# Reading nanobody substitutions against a RelE/StbE toxin

The target is a bacterial type II toxin-antitoxin mRNA interferase of the RelE/StbE family.

Target sequence: MIIHVHRRFKKRYVKLSPFLREKIDRVIMLFEQTPFAPSLCNHALVGALKDKRAISVTSDIRIIYEMEGEHAVVLFLDVGRHGQVYK

Starting nanobody, numbered sequentially: QVQLVESGGGLVQAGGSLRLSCAASGRTSRTGIDGWFRQAQGKEREFVATIGGRRGSTYYTNSVKGRFTISRDDATNTVYLQMNSLKPEDTAIYYCAALKLVFREDDDNNEIKNYWGQGTQVTVSS

Modelled complex:
């Protein structure tokens, strides 16, 4: 798996608290090995975000991503609170 | 560039203990995430434990909680996995890992990179 990050993901990540960044880092480490681990709550999105997926960091924080070749290449598009990333 | 070398594996009887070490060179941040994964023969590599952040927060997979302890010595750039009450199902190659997020101010080459050791064999006999 190759993981790239979008500029928007980077900008939001660096503004999050050190506590949230640590949780995101652990989620990313788990995702690279086991993208469908139950704790990630990995699911496809609909509507304006069709063809995108979400994984959970906390009850409120999500990573939005897209993939190619069944997770051969992944692009992390966004990270943040549910209301911020699902527009 | 980060290089990781595991040591401390071996053969042990069920109920025994082992301490794994992961020496790192070239580590760029002490607030990063370090972890242990394991791979049993014929299975996918699975998560075991992580340690990270400035406070050294720890997480464990359910099957090792209460038996394994991850720790980190920043002075020697070494991560440890203390394994107690070992069971035959703990038999695997154990890999240490370090996550590096490289965010540059330019938009080029923004990648997430996991660094992996070569692994150390742990065999638990009944």
């Amino acid at each position: 798996m190759i993981i790239h990050v979008h500029r928007r993901f980077k900008k939001r990540y660096v503004k999050l608290s050190p506590f949230l960044r640590e949780k995101i880092d652990r989620v990313i480490m788990l995702f690279e090995q086991t993208p469908f681990a139950p704790s990630l709550c990995n699911h496809a999105l609909v509507g304006a975000l069709k063809d995108k997926r979400a994984i959970s960091v906390t009850s409120d924080i999500r990573i939005i991503y897209e993939m190619e070749g069944e997770h051969a290449v992944v692009l992390f598009l966004d990270v943040g609170r549910h209301g911020q990333v699902y527009k | 560039q980060v290089q990781l070398v595991e040591s401390g594996g071996g053969l042990v009887q069920a109920g025994g203990s082992l301490r794994l070490s992961c020496a790192a060179s070239g580590r760029t941040s002490r607030t990063g995430i370090d972890g242990w994964f394991r791979q049993a023969q014929g299975k996918e590599r699975e998560f075991v434990a992580t340690i990270g952040g400035r406070r050294g927060s720890t997480y464990y997979t359910n099957s090792v909680k209460g038996r394994f302890t991850i720790s980190r010595d920043d002075a020697t750039n070494t991560v440890y996995l203390q394994m107690n009450s070992l069971k035959p199902e703990d038999t695997a190659i154990y890999y240490c890992a370090a996550l590096k997020l490289v965010f540059r101010e330019d938009d080029d080459n923004n990648e997430i990179k996991n660094y992996w050791g070569q692994g150390t064999q742990v065999t638990v006999s009944s």

All structures here are predicted, and each outcome rests on a computed interface score, not a measurement.

## 1. I112→E

Problem: In the binder's CDR3, I112 packs against target I3, V5, I28 and F76 and forms a backbone hydrogen bond with I3. What does I112→E do?

Solution: The mutant is far inferior to the starting design by the score, and no reliable pose emerges. Burying a charge among four hydrophobic side chains is probably too costly. I112 stays.

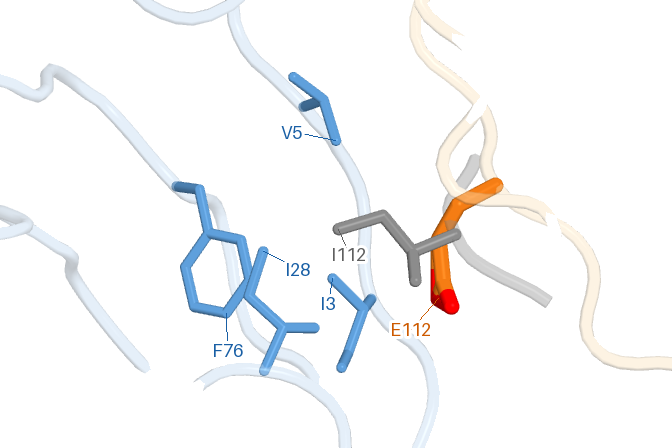
I112→E beside target I3, V5, I28 and F76, with the old side chain gray, the new one orange and target residues blue. Dashes in these pictures mark polar contacts in a single prediction; some don't hold up in repeat predictions, and the text doesn't count them.

## 2. I33→Y

Problem: The binder's I33, in CDR1, rests against target helix residues E22, D25, R26 and M29. How does I33→Y fare?

Solution: By the score it is inferior, and its placement on the target is uncertain. The rigid ring may be too bulky this close to the helix. I33 is kept.

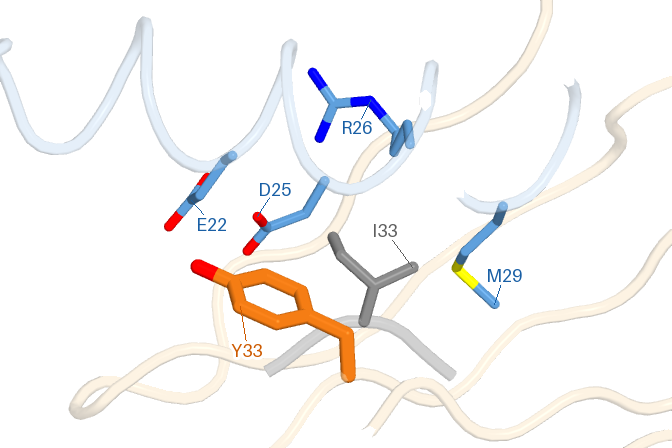
I33→Y with target E22, D25, R26 and M29.

## 3. A98→F + L99→S

Problem: In CDR3, A98 grazes target M29, while L99 packs against target D25 and I28. What follows from A98→F + L99→S?

Solution: The score is about level, and neither substitution is kept. F98 still only grazes M29, and S99 touches M29 in place of D25 and I28. Binder I33 loses M29, while framework E44 gains target A37 and P38, and F47 gains target R26. These gains and losses may cancel.

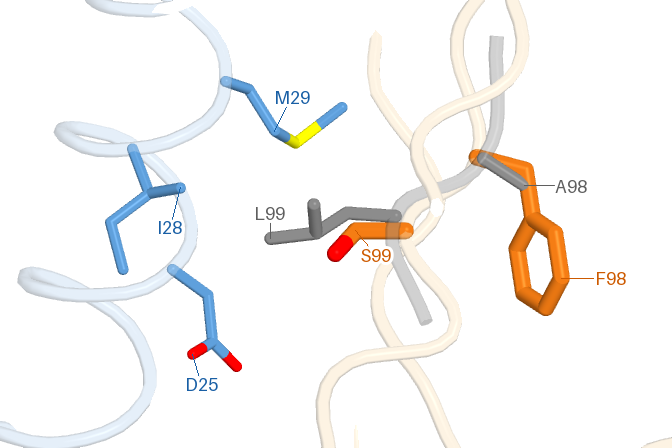
A98→F + L99→S with target D25, I28 and M29.

## 4. F103→D

Problem: CDR3's F103 lies against target V5, F9, K10 and Y13. What happens with F103→D?

Solution: The mutant roughly ties, so F103 stays. D103 has no lasting contact, and binder R104 loses its hydrogen bond to the backbone at K10. However, binder V102 now packs against K10 and binder N110 hydrogen-bonds to it, so the loop may compensate for the missing ring.

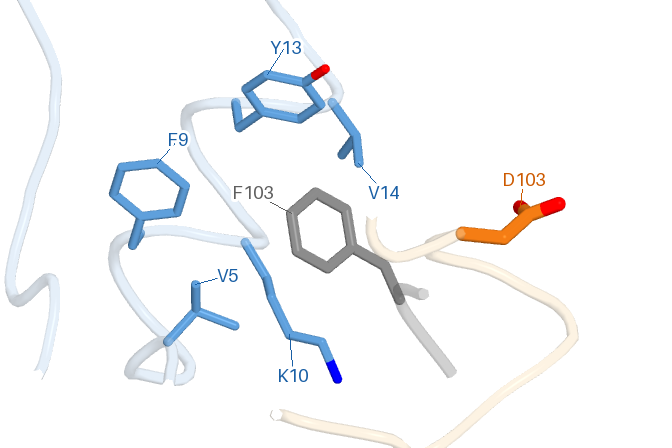
F103→D with target V5, F9, K10, Y13 and V14.

## 5. A98→L

Problem: The binder's A98 has only a glancing contact with target M29. Does A98→L alone matter?

Solution: The score hardly moves, and A98 remains. Leucine also just brushes M29, suggesting that this side chain lies largely outside the interface. Binder F47, Y59 and L99 gain contacts with target R26, F19 and M29 respectively, without evident benefit.

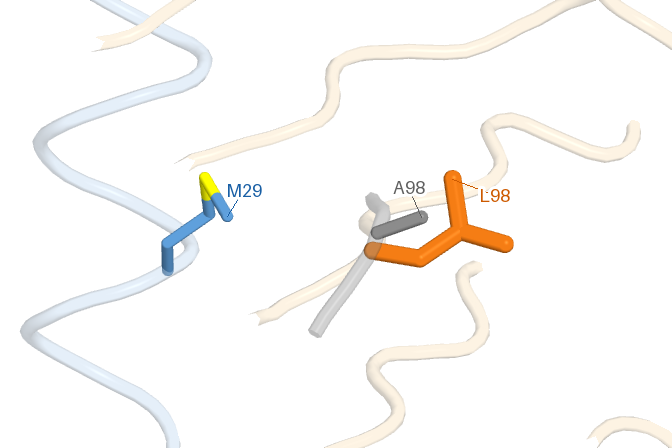
A98→L with target M29.

## 6. Y59→F

Problem: Y59, in CDR2, leans on target R26. What is the effect of removing its hydroxyl with Y59→F?

Solution: The two designs are comparable by the score, and Y59 is retained. Phenylalanine packs against R26 too, so the ring appears sufficient for this contact.

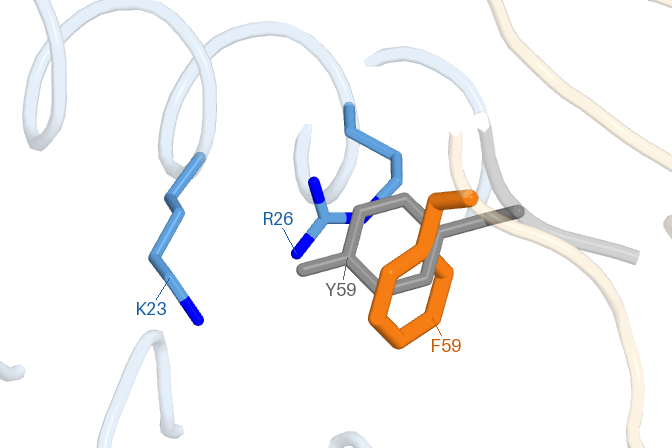
Y59→F with target K23 and R26.

## 7. G52→V + E111→I

Problem: CDR2's G52 scarcely reaches target E22, and CDR3's E111 packs against H4 on a target strand. How does G52→V + E111→I compare?

Solution: Far superior by the score, this mutant becomes the best design so far. V52 packs against E22, and I111 keeps the H4 contact. Binder F37 gains target R26 as T50 loses it, while binder E44 touches target P38 and hydrogen-bonds to the backbone of S39.

Valine may fill a gap, and β-branched isoleucine may favor the extended backbone that pairs with the target strand. Because they arrive together, neither can be given the credit.

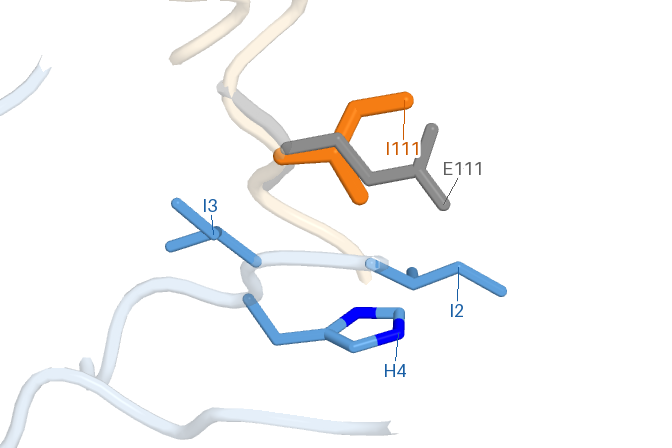
E111→I with target I2, I3 and H4.

## 8. L99→I + N110→Y

Problem: Binder L99 now contacts target D25, I28 and M29, and N110 in CDR3 makes a backbone hydrogen bond with target V5. What comes of L99→I + N110→Y?

Solution: The pair is far inferior to the best design so far by the score, yields no dependable pose and is dropped. Altered branching at 99 could disturb helix packing, or tyrosine could crowd the strand pairing. This mutant cannot separate the two.

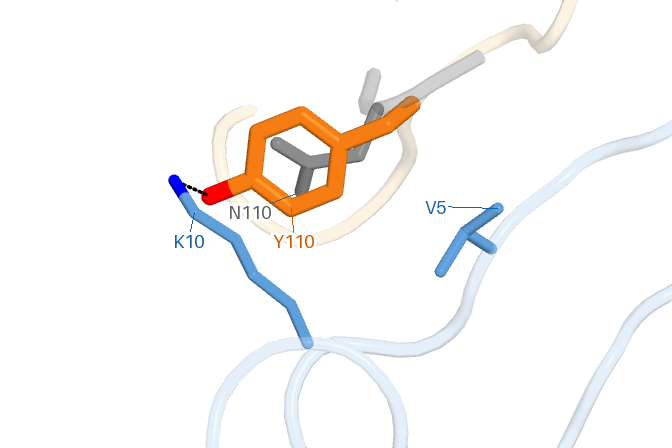
N110→Y with target V5 and K10.

## 9. I33→L

Problem: In the best design so far, binder I33 touches target D25 and M29. What does its isomer bring in I33→L?

Solution: Leucine is superior by the score and is carried forward. L33 contacts D25 and R26, and framework F37 and R45 both reach target L30. Binder E44 loses target P38, and N114 loses a hydrogen bond to target E32. Moving the branch outward may seat the helix better without tyrosine's bulk.

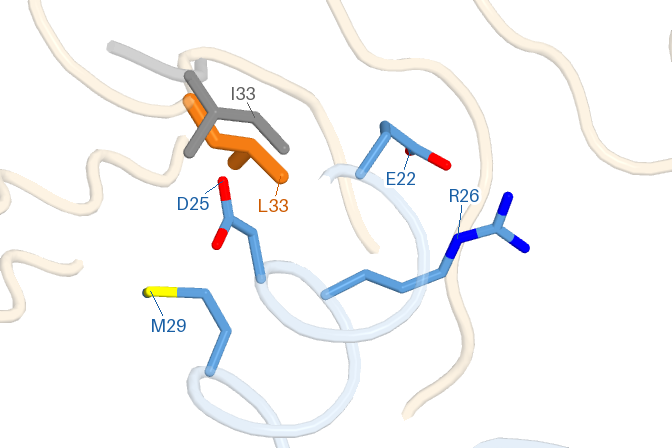
I33→L with target E22, D25, R26 and M29.

## 10. V52→I

Problem: Binder V52 sits against target E22. What does one more carbon do in V52→I?

Solution: The score rates it inferior, so V52 stays. Isoleucine touches the same E22, and the contacts do not explain the drop.

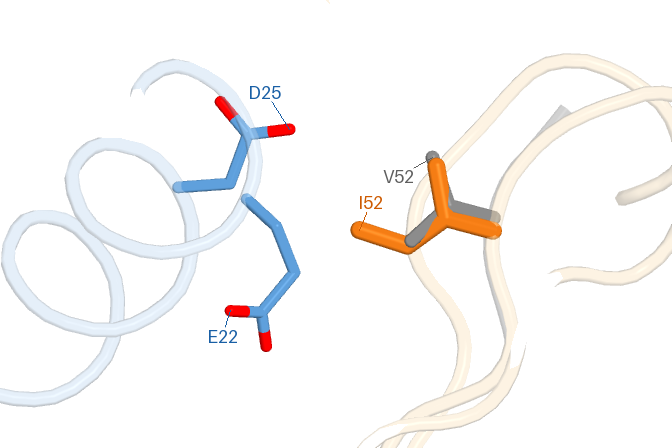
V52→I with target E22 and D25.

## 11. N114→V

Problem: CDR3's N114 packs against target M29 and E32. How does N114→V turn out?

Solution: It is superior by the score and joins the best design so far. Valine keeps both contacts, while binder L33 shifts from target R26 to M29. With asparagine's hydrogen bond to E32 already gone, a nonpolar group probably suits the neighboring methionine better than an amide does.

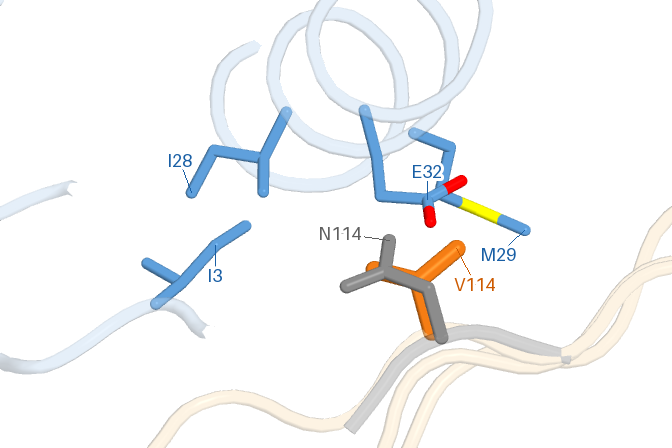
N114→V with target I3, I28, M29 and E32.

## 12. G53→I + R104→P

Problem: CDR2's G53 has no persistent target contact, and CDR3's R104 has a backbone hydrogen bond with target K10. What results from G53→I + R104→P?

Solution: This mutant is inferior by the score and is set aside. Neither new residue holds a contact, and the bond to K10 disappears. Binder R55 approaches the like-charged target R21, and binder E44 loses its bond to the backbone of target S39. Both substitutions restrict their loops, so either could be responsible.

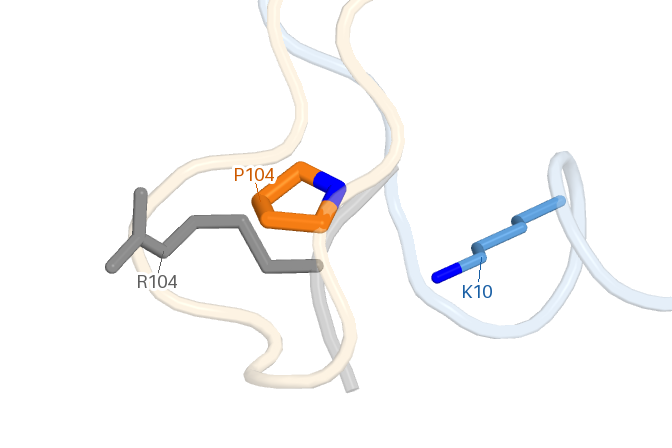
R104→P with target K10.

## 13. L99→P

Problem: Binder L99 spans D25, I28 and M29 on the target helix. What happens with L99→P?

Solution: By the score the mutant is far inferior, and its pose cannot be trusted. Proline removes a backbone NH and constrains the chain, which may distort the base of CDR3. L99 is kept.

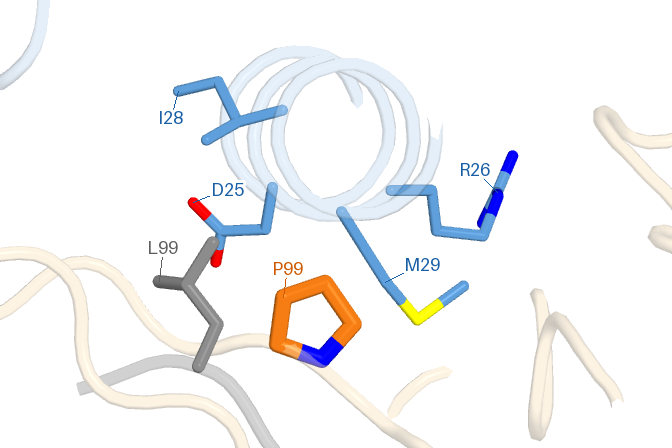
L99→P with target D25, R26, I28 and M29.

## 14. L99→M

Problem: Methionine is hydrophobic like leucine, but unbranched. How does L99→M fare against the same target residues, D25, I28 and M29?

Solution: It is inferior by the score and is not adopted. All three contacts persist, so they offer no explanation. The more flexible chain may fit less snugly.

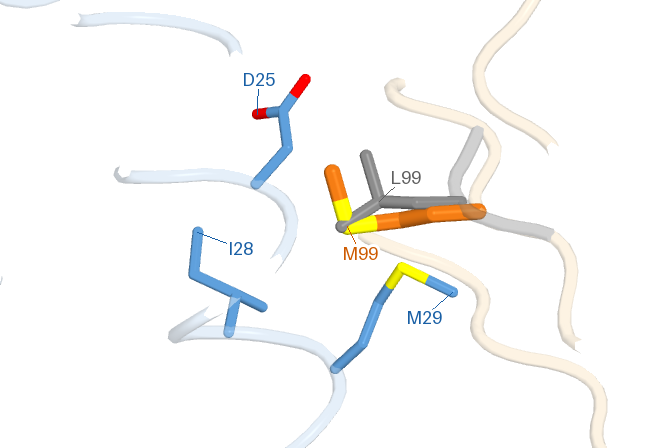
L99→M with target D25, I28 and M29.

## 15. V52→L

Problem: Binder V52 has target E22 as its one packing partner. What does V52→L change?

Solution: The score is essentially unchanged, and V52 remains. Leucine reaches target P18 as well as E22, while binder L33 and A97 gain target R26 and M29 respectively. Since leucine is tolerated and isoleucine fares worse, shape seems to matter more than size here.

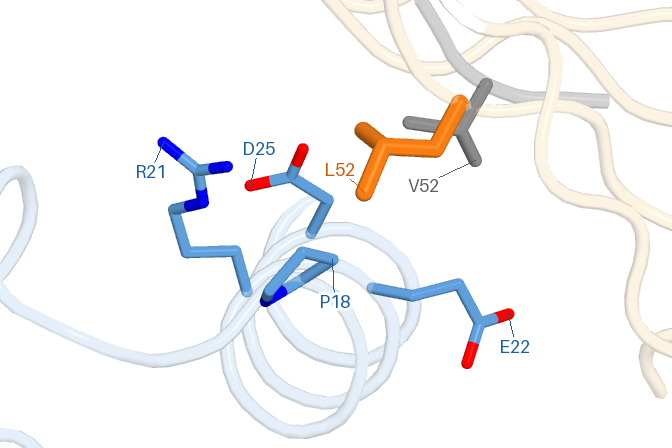
V52→L with target P18, R21, E22 and D25.

## 16. I112→V

Problem: Binder I112 pairs with the backbone of target I3 and packs among I3, V5, I28 and F76. What does shortening it with I112→V do?

Solution: The mutant is on a par with the best design so far, which keeps I112. Valine retains only I3, backbone bond included, and binder L99 loses target I28. Binder F103 gains target F9, while R104 gains target Y13 but nears the like-charged R21. Set beside glutamate, this suggests that nonpolar character matters more than filling the patch.

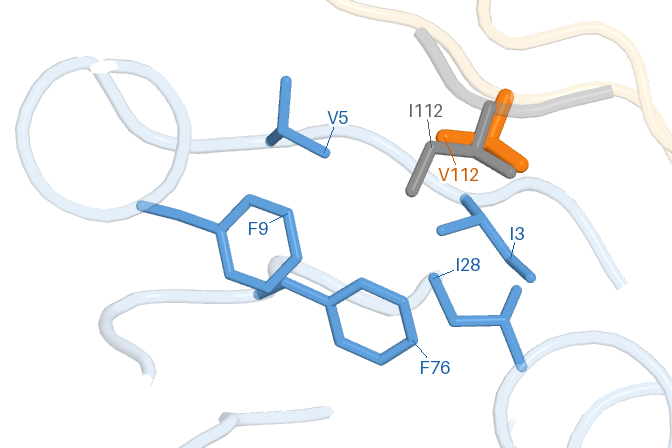
I112→V with target I3, V5, F9, I28 and F76.

## 17. L99→F

Problem: Binder L99 covers target D25, I28 and M29 with an aliphatic side chain. How does an aromatic one compare in L99→F?

Solution: Phenylalanine is inferior by the score, and L99 stays. The same three residues are touched, so any cause is conjectural. As with methionine, the shape may be a poorer match.

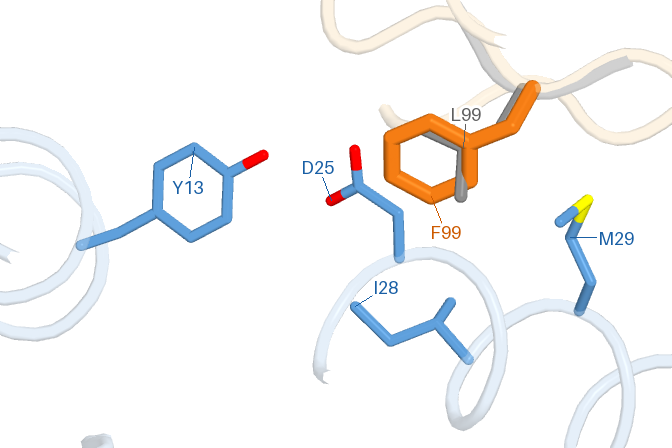
L99→F with target Y13, D25, I28 and M29.

## What the predictions favor for this target

The best design overall carries I33→L + G52→V + E111→I + N114→V. It is far superior to the start by the score, and its interface is predicted with confidence.

Final sequence: QVQLVESGGGLVQAGGSLRLSCAASGRTSRTGLDGWFRQAQGKEREFVATIVGRRGSTYYTNSVKGRFTISRDDATNTVYLQMNSLKPEDTAIYYCAALKLVFREDDDNNIIKVYWGQGTQVTVSS

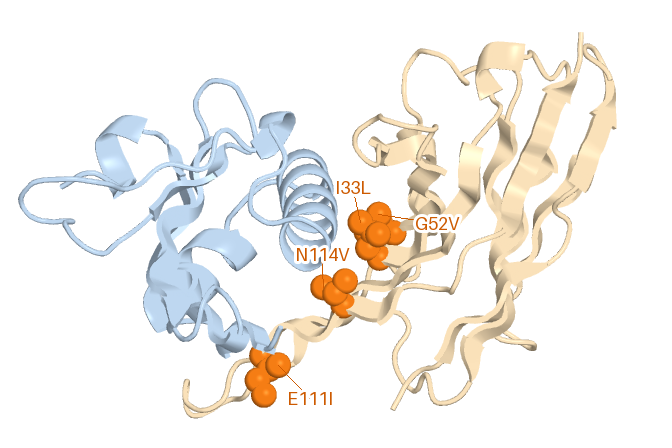
The final complex, with the target pale blue, the binder pale orange and side chains that differ from the start as orange spheres.

Along the target's strand, the predictions favor backbone pairing from binder positions 110 and 112 to V5 and I3. Position 112 needs a nonpolar side chain, with isoleucine or valine serving. Isoleucine at 111, against target H4, is supported only jointly with valine at 52.

Along the target helix from E22 to E32, they favor modest aliphatic side chains on the binder: leucine at 33 and 99, valine or leucine at 52, and valine at 114. Leucine at 99 outscores every single replacement tried, although serine paired with F98 is tolerated in the starting design.

Around this core, binder F37, R45 and W116 pack against the helix, E44 hydrogen-bonds to target S39, and D107 forms a salt bridge with target K10, though none is tested by substitution. Positions 98 and 103 and the hydroxyl of Y59 appear forgiving in the starting design.

The predictions argue against glutamate at 112, tyrosine at 33, isoleucine at 52, and proline, methionine or phenylalanine at 99. They also disfavor L99→I + N110→Y and G53→I + R104→P as pairs. Extra contacts alone do not reliably help, and the favored changes are small hydrophobic side chains that appear to fit the surface they face.